# A nanobody against a Planctomycetaceae thioesterase

An arginine projected from a β-strand of the target, a thioesterase from a Planctomycetaceae bacterium, offering both a positive charge and a long aliphatic stem. The structures and binding effects described here were all computed, not measured. Each chain is numbered sequentially, without an antibody numbering scheme.

Target: MLSEHQIQIRVGYHEVDSMGRLYHGHYFTYFEKARLELLRASGRNYRDLEEAGHFVVVTQCGCRFLAAARYDDLLTVRVVVGEVRGARAEHEYQVFNQDNLIALGHATLAMVDRDGKVRRLPPSWRTAAPSGDDPE

Starting nanobody: QVQLQESGGGLVQAGGSLRLSCAASGSISRFTLMGWYRQAPGKQRELVAVIADKATLYADSVKGRFTISRDNAKNTVYLQMDSLRPEDTAVYYCNAEKVGADYEDYWGQGTQVTVSS

A model of the two together, with the target as the first chain:
Amino acid sequence: MLSEHQIQIRVGYHEVDSMGRLYHGHYFTYFEKARLELLRASGRNYRDLEEAGHFVVVTQCGCRFLAAARYDDLLTVRVVVGEVRGARAEHEYQVFNQDNLIALGHATLAMVDRDGKVRRLPPSWRTAAPSGDDPE
Amino acid sequence: QVQLQESGGGLVQAGGSLRLSCAASGSISRFTLMGWYRQAPGKQRELVAVIADKATLYADSVKGRFTISRDNAKNTVYLQMDSLRPEDTAVYYCNAEKVGADYEDYWGQGTQVTVSS
């Protein structure tokens, strides 16, 4: 699996609040979209996982908001795979408006079966090291 | 437990430069948000510059004049302050903020920067 991935999302009119700013809740939707595309770029997709009886749930998440985004801004959302251990994976997120960092995010993921029972993450969820970082 | 120690403050004439350093003791990941805030007398503390990994954000008032950088091997963050103005006079605080399952927020004690005309 890739250790990171980036997507671009243009802020839509329906996503801004009465102050013209991207509503904070939509950042978590953006994180999900980046996570889905990371998996696809790694040669997989969530639909195939679910057909095999593997479901990914978010057990904890958070976001630090540094600067506002507005209607029609083109954001880059970067997902970085952190620790992958047993049934859990840690993902980190960065959101850029052009060259400016505007938010940092985090999600703890778990794999469960159709009955909600926790299952070990497949070995394929460990990252290759495509950068200068040490693989482990 | 993380402790932050600022250094490099002082008195400088307008148009001059200073380099602030913030050394961290303890374990800090490259994804921890680190940076500098400042507080002038009678004003609220304001963001100056922050960095997480290689990504940065600057206050509009310092863009093009200040540069934040990070040396992960030394566990240290730097603020290069060029073209200093009297309005930059403040106490500068180093901050480290870990966003994650276990939120952590650490502050240094501050270093005074005074820019004379």
């Amino acid at each position: 699996m890739l250790s990171e991935h980036q997507i671009q999302i243009r802020v839509g009119y329906h996503e801004v609040d009465s102050m013209g700013r991207l509503y904070h809740g939509h950042y978590f939707t953006y994180f999900e979209k980046a996570r889905l595309e990371l998996l696809r770029a790694s040669g997989r997709n969530y639909r195939d996982l679910e057909e095999a009886g593997h479901f990914v749930v978010v057990t904890q998440c958070g976001c630090r908001f540094l600067a506002a985004a507005r209607y029609d801004d083109l954001l880059t959302v970067r997902v970085v795979v952190g620790e992958v251990r047993g049934a859990r994976a840690e993902h980190e997120y960065q959101v850029f408006n052009q060259d400016n960092l505007i938010a940092l995010g985090h999600a703890t993921l778990a794999m469960v079966d159709r009955d909600g029972k926790v299952r070990r993450l497949p070995p394929s969820w460990r990252t290759a090291a495509p950068s200068g970082d040490d693989p482990e | 437990q993380v402790q932050l120690q600022e250094s490099g403050g002082g008195l400088v004439q307008a148009g001059g430069s200073l380099r602030l350093s913030c050394a961290a003791s303890g374990s800090i990941s490259r994804f921890t948000l680190m940076g500098w805030y400042r507080q002038a007398p009678g004003k609220q503390r304001e963001l100056v510059a922050v960095i997480a990994d290689k990504a940065t954000l600057y206050a509009d008032s310092v863009k093009g004049r200040f540069t934040i950088s990070r040396d992960n091997a030394k566990n240290t963050v730097y603020l290069q302050m060029d073209s200093l103005r009297p309005e930059d006079t403040a106490v500068y605080y180093c901050n480290a903020e870990k966003v994650g399952a276990d939120y952590e927020d650490y502050w240094g004690q501050g270093t005074q920067v005074t820019v004379s005309s």

That arginine, R64, met the binder's Y37, E97 and V99. Nearby, the binder's L33 lay against target L66 and L104, while CDR2 reached from target R78 to the loop bearing N100 and L101. Each mutant was made from, and compared with, the best design so far, called the template.

## L33->W + T56->L

L33->W + T56->L made the binder far less sticky in the prediction. The model could no longer place it reliably. Tryptophan may have crowded the target leucines beside CDR1 position 33, but the mutant also replaced CDR2's T56, whose backbone had hydrogen-bonded to that of target L101.

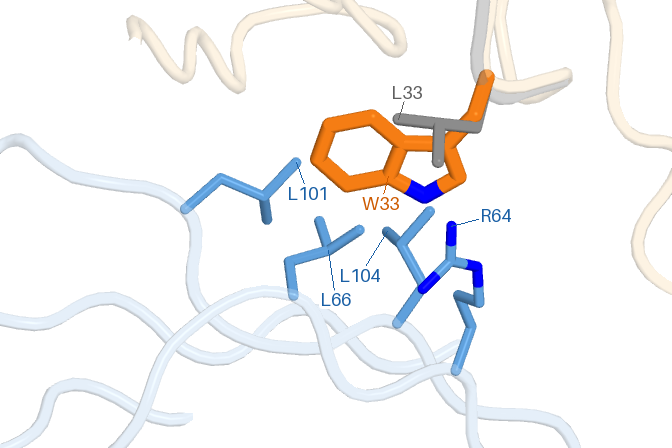
L33->W, overlaid on the earlier pose near target R64, L66, L101 and L104, with the old side chain gray, the new one orange and target residues blue. Dashes in these pictures mark polar contacts in a single prediction; some don't hold up in repeat predictions, and the text doesn't count them.

## G100->T

The computed verdict on G100->T was favorable, and this mutant became the template. The CDR3 glycine had only grazed target H106, whereas the backbones of T100 and neighboring A101 both hydrogen-bonded to it. The β-branched threonine probably steadied the loop.

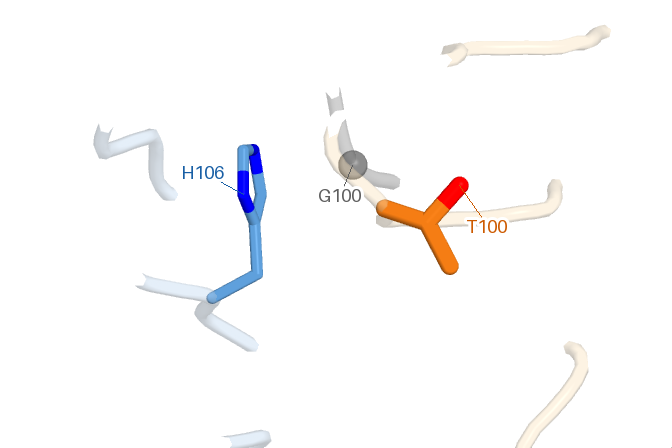
G100->T beside target H106.

## T100->M

Given T100->M, the model expected greatly diminished binding. Methionine lost the backbone hydrogen bond to target H106 and only brushed H106 and E92. A long, flexible side chain apparently could not hold CDR3 as threonine had.

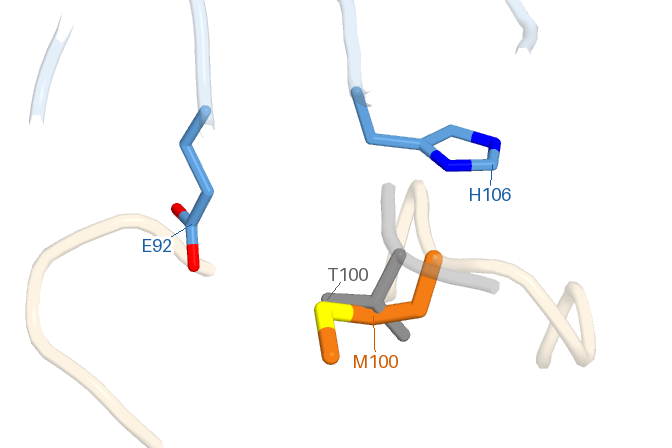
T100->M near target E92 and H106.

## L33->Y

Against L33->Y, the template had a large advantage in predicted binding. Leucine had nestled against target L66 and L104, while the tyrosine mutant found no dependable pose. This nonpolar patch seemed to lack room for a hydroxyl-bearing ring.

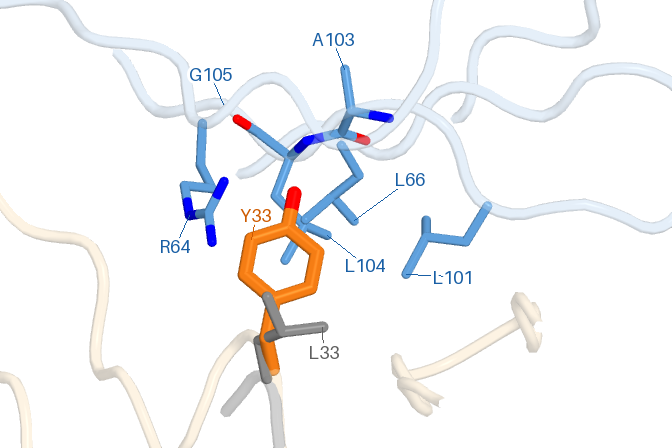
L33->Y, overlaid on the earlier pose near target L66 and L104.

## D53->S + V99->G

Under D53->S + V99->G, predicted affinity fell steeply. The binding mode became uncertain. Serine removed the CDR2 charge that had paired with target R78, and glycine removed the CDR3 side chain resting on target R64 and L104. Either loss could have been responsible.

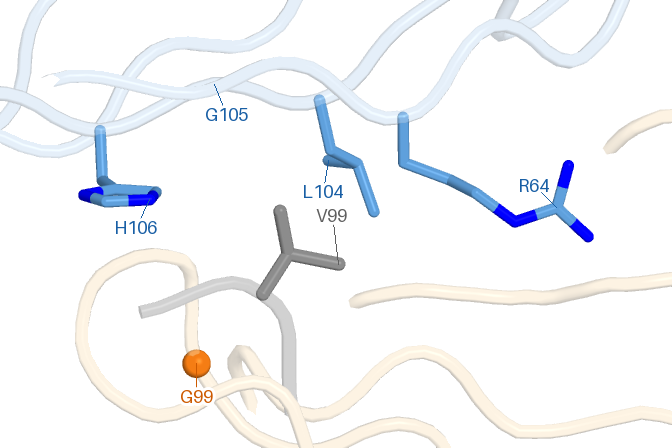
V99->G, overlaid on the earlier pose near target R64, L104 and H106.

## L33->V + T56->L

L33->V + T56->L left the modelled binder much less sticky. No trustworthy pose emerged. Valine may have been too short to reach target L66 and L104, although T56->L, beside target L101, again confounded the comparison.

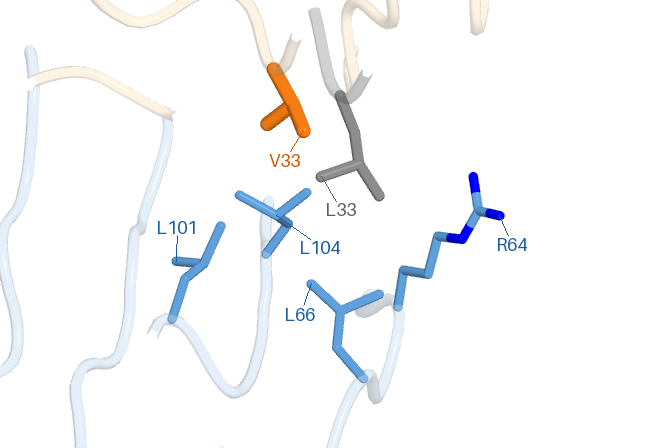
L33->V near target R64, L66, L101 and L104.

## S29->I + V50->I

S29->I + V50->I was evaluated as strongly unfavorable for predicted binding. The complex lost its defined arrangement, although CDR1's S29 had made no lasting contact and CDR2's V50 had only skimmed target L66. Those contacts did not explain the result.

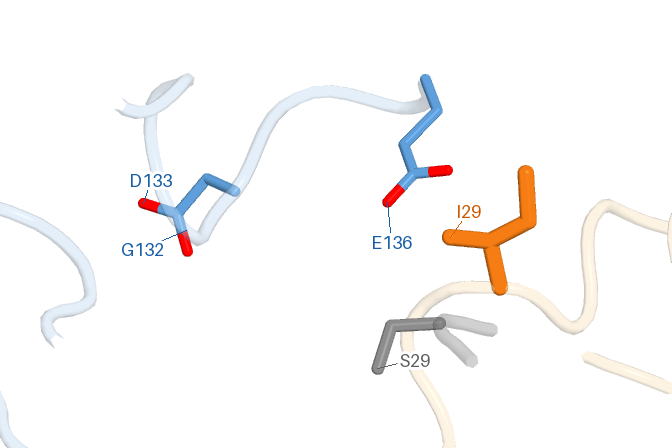
S29->I near target G132, D133 and E136.

## V99->L

With V99->L, binding was expected to be far weaker. Valine had fitted against target R64 and L104, but the leucine mutant could not be docked with confidence. Since both residues are nonpolar, size or branching presumably mattered here.

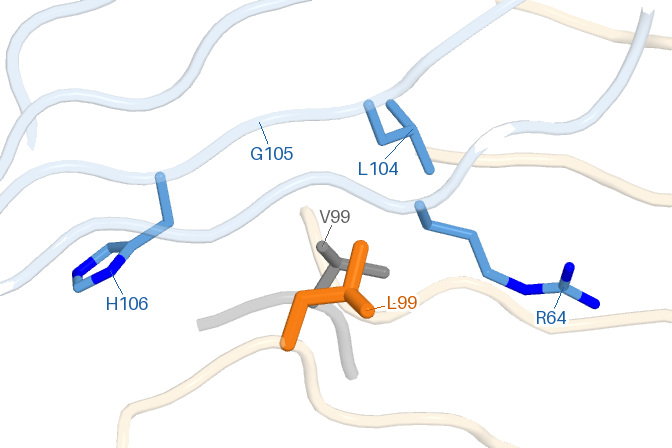
V99->L near target R64, L104 and H106.

## A52->G + T100->Q

A52->G + T100->Q trailed the template by a wide margin in computed binding. Its placement was unresolved. Glycine removed the CDR2 methyl touching target L104, while glutamine replaced the threonine whose backbone bonded to target H106. The latter change echoed T100->M but was not tested alone.

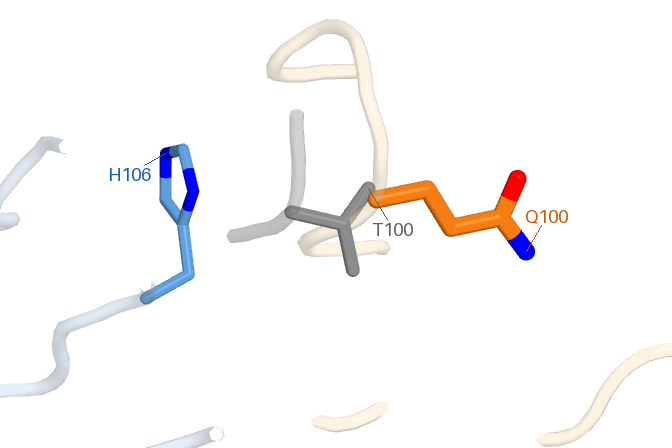
T100->Q, overlaid on the earlier pose beside target H106.

## R30->S

Under R30->S, predicted affinity scarcely moved, and the template was retained. The CDR1 arginine had touched target D134 while sitting near the like-charged R78; serine made no persistent contact. Losing a contact and relieving a repulsion may have cancelled out.

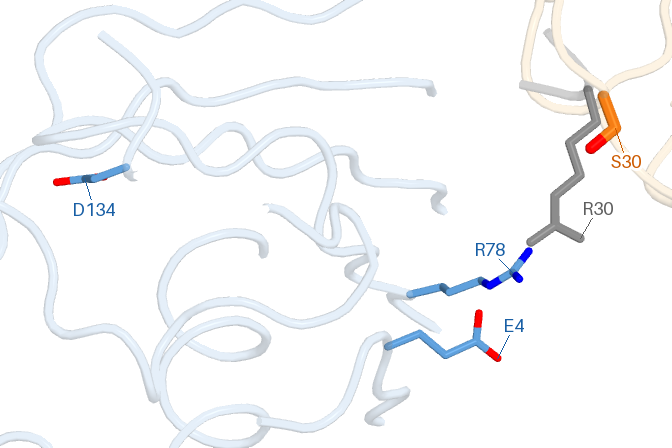
R30->S near target E4, R78 and D134.

## F31->Y

F31->Y rendered the binder about equally sticky in the model and was not kept. Tyrosine preserved this CDR1 ring's contacts with target V80 and Q94, touched R78 and hydrogen-bonded to E4. The new bond perhaps only repaid the cost of taking the hydroxyl out of water.

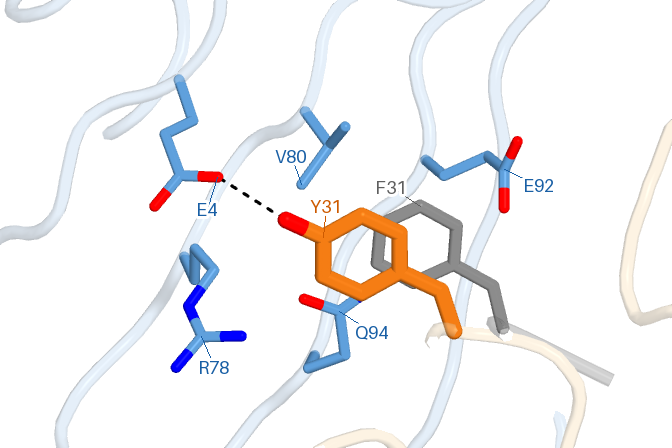
F31->Y among target E4, R78, V80, E92 and Q94.

## A52->F + E104->R

The prediction for A52->F + E104->R was favorable, and both changes entered the template. Alanine had touched target L104, whereas phenylalanine also reached Q94 and L101, though the binder's A55 lost its contact with L101. CDR3 position 104 stayed clear of the target before and after. Fuller packing by the ring was a plausible cause, but the charge reversal could have contributed.

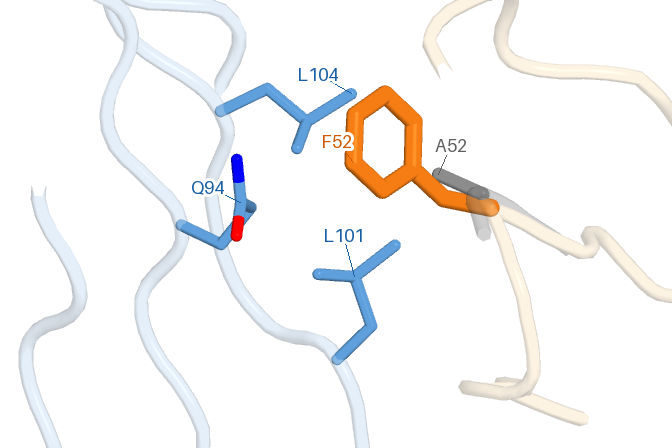
A52->F against target Q94, L101 and L104.

## F31->W + F52->V

Given F31->W + F52->V, the model expected diminished binding. F31 had by now only glanced off target E92; tryptophan lay against R78, V80 and Q94, and the binder's R30 gained a salt bridge to E4. Valine, however, kept target Q94 and L101 but lost L104, and the binder's L57 left target N100. The losses around CDR2 may have outweighed the CDR1 gains.

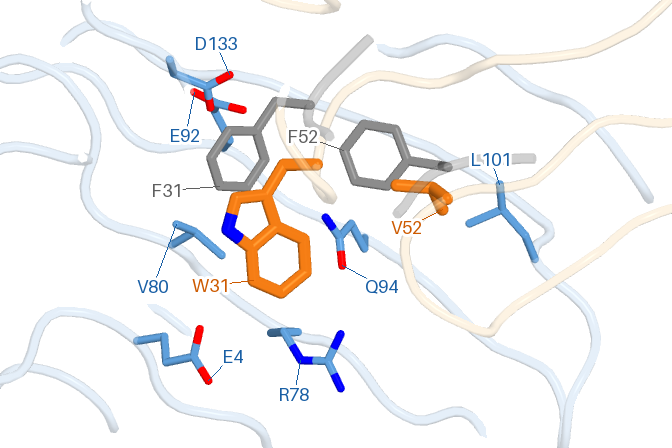
F31->W + F52->V near target R78, V80, Q94 and L101.

## T100->G

Between T100->G and the template, the predicted advantage went to the template. Glycine kept its own backbone hydrogen bond to target H106, but the binder's A101 lost its bond to that residue. This reversion supported the idea that threonine organized the adjoining backbone.

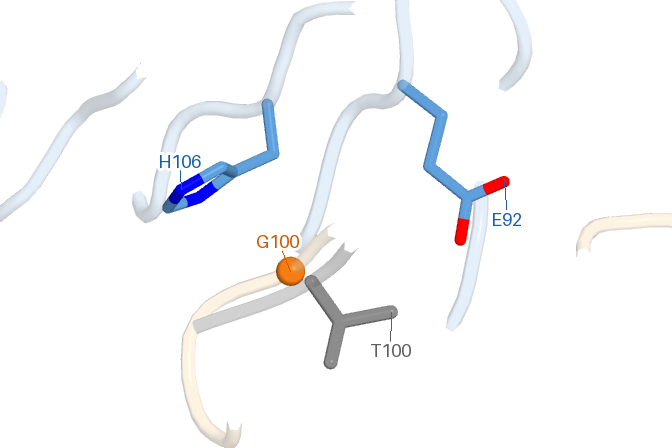
T100->G near target E92 and H106.

## R30->N + F31->R

Under R30->N + F31->R, computed affinity rose, and this mutant became the template. Position 30 had no stable contact before or after. Where phenylalanine had grazed target E92, arginine formed a salt bridge with it, despite the nearby positive R78. That pairing was the likelier source of the gain, though neither change was isolated.

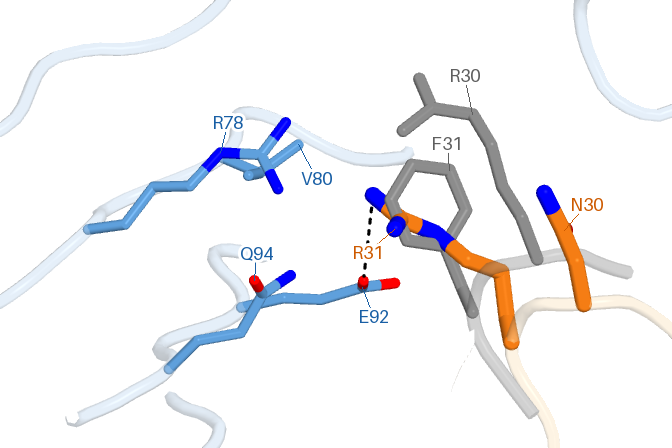
R30->N + F31->R near target R78, V80, E92 and Q94.

## S27->G + F52->E

S27->G + F52->E made the binder markedly less sticky in the calculation. Its position on the target became indeterminate. S27 had lacked a steady contact, whereas F52 had covered target Q94 and L104. A carboxylate probably suited that leucine poorly, although glycine might also have loosened CDR1.

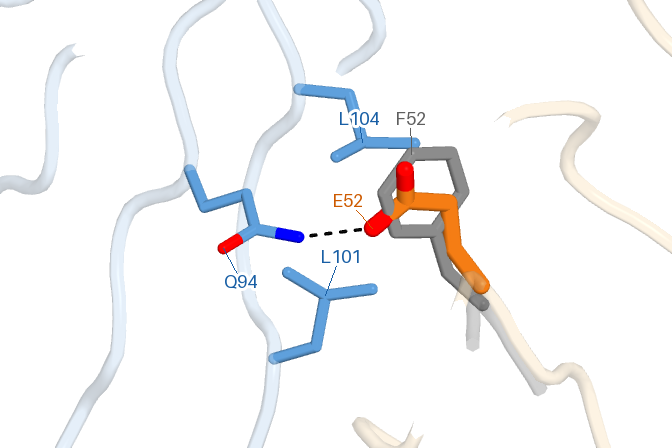
F52->E near target Q94, L101 and L104.

## L57->M + E97->K

The modelled effect of L57->M + E97->K was strongly unfavorable. Methionine exchanged CDR2 contacts with target L66, A67 and N100 for one with L101. In CDR3, lysine replaced the salt bridge to target R64 with like-charge proximity. The binder's Y37 and V99 also lost R64, and T100 lost H106. New contacts from its A55, K98 and Y103 did not compensate. Repulsion plausibly rearranged the interface, but methionine may have shared the blame.

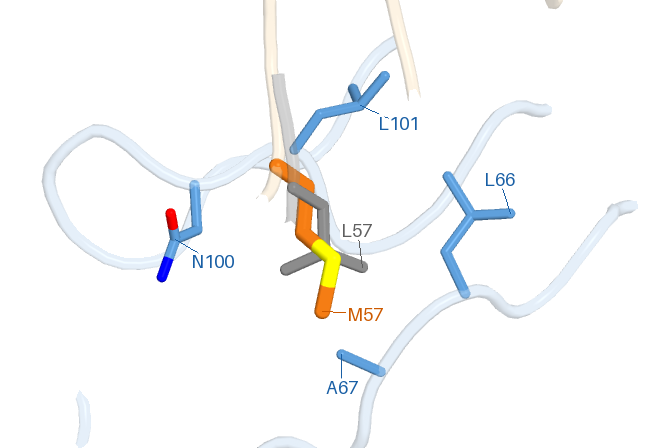
L57->M near target L66, A67, N100 and L101.

## The resulting design

The best design carried R30->N + F31->R + A52->F + G100->T + E104->R. It was predicted to bind far better than the starting nanobody, with a confidently modelled interface.

Final nanobody: QVQLQESGGGLVQAGGSLRLSCAASGSISNRTLMGWYRQAPGKQRELVAVIFDKATLYADSVKGRFTISRDNAKNTVYLQMDSLRPEDTAVYYCNAEKVTADYRDYWGQGTQVTVSS

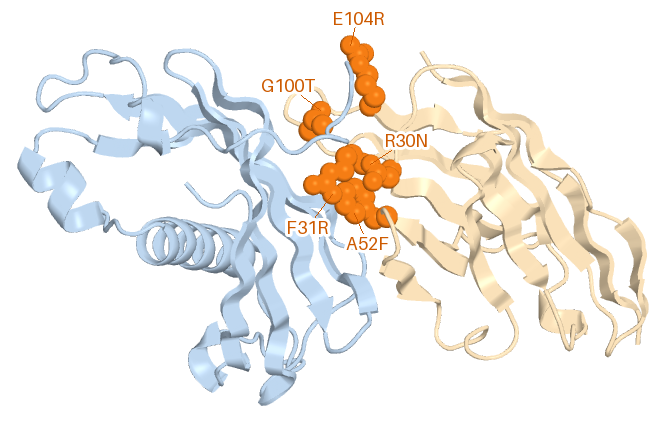
The final complex, with the target pale blue, the binder pale orange and side chains that differ from the start as orange spheres.

## What the target wants

The predictions favored a binder that surrounded target R64 with an acid at position 97, a hydrogen-bonding tyrosine at 37 and a compact valine at 99. They favored leucines at binder positions 33 and 57 against target L66, and phenylalanine at 52 over target Q94 and L104. Arginine at 31 complemented target E92, while position 30 appeared permissive. The support for positions 52, 57 and 97, and for arginine at 31, came from paired changes; Y37 was never varied.

Backbone recognition also carried the modelled interface. The binder's T56 paired with target L101, and its T100 and A101 bonded to target H106, with A101 also reaching Q60. Threonine was preferred to both glycine and methionine at 100.

The clearest changes to avoid were tyrosine at 33, leucine at 99 and methionine at 100, each predicted to be very costly alone. Paired changes also cautioned against an acid at 52 or a positive charge facing target R64.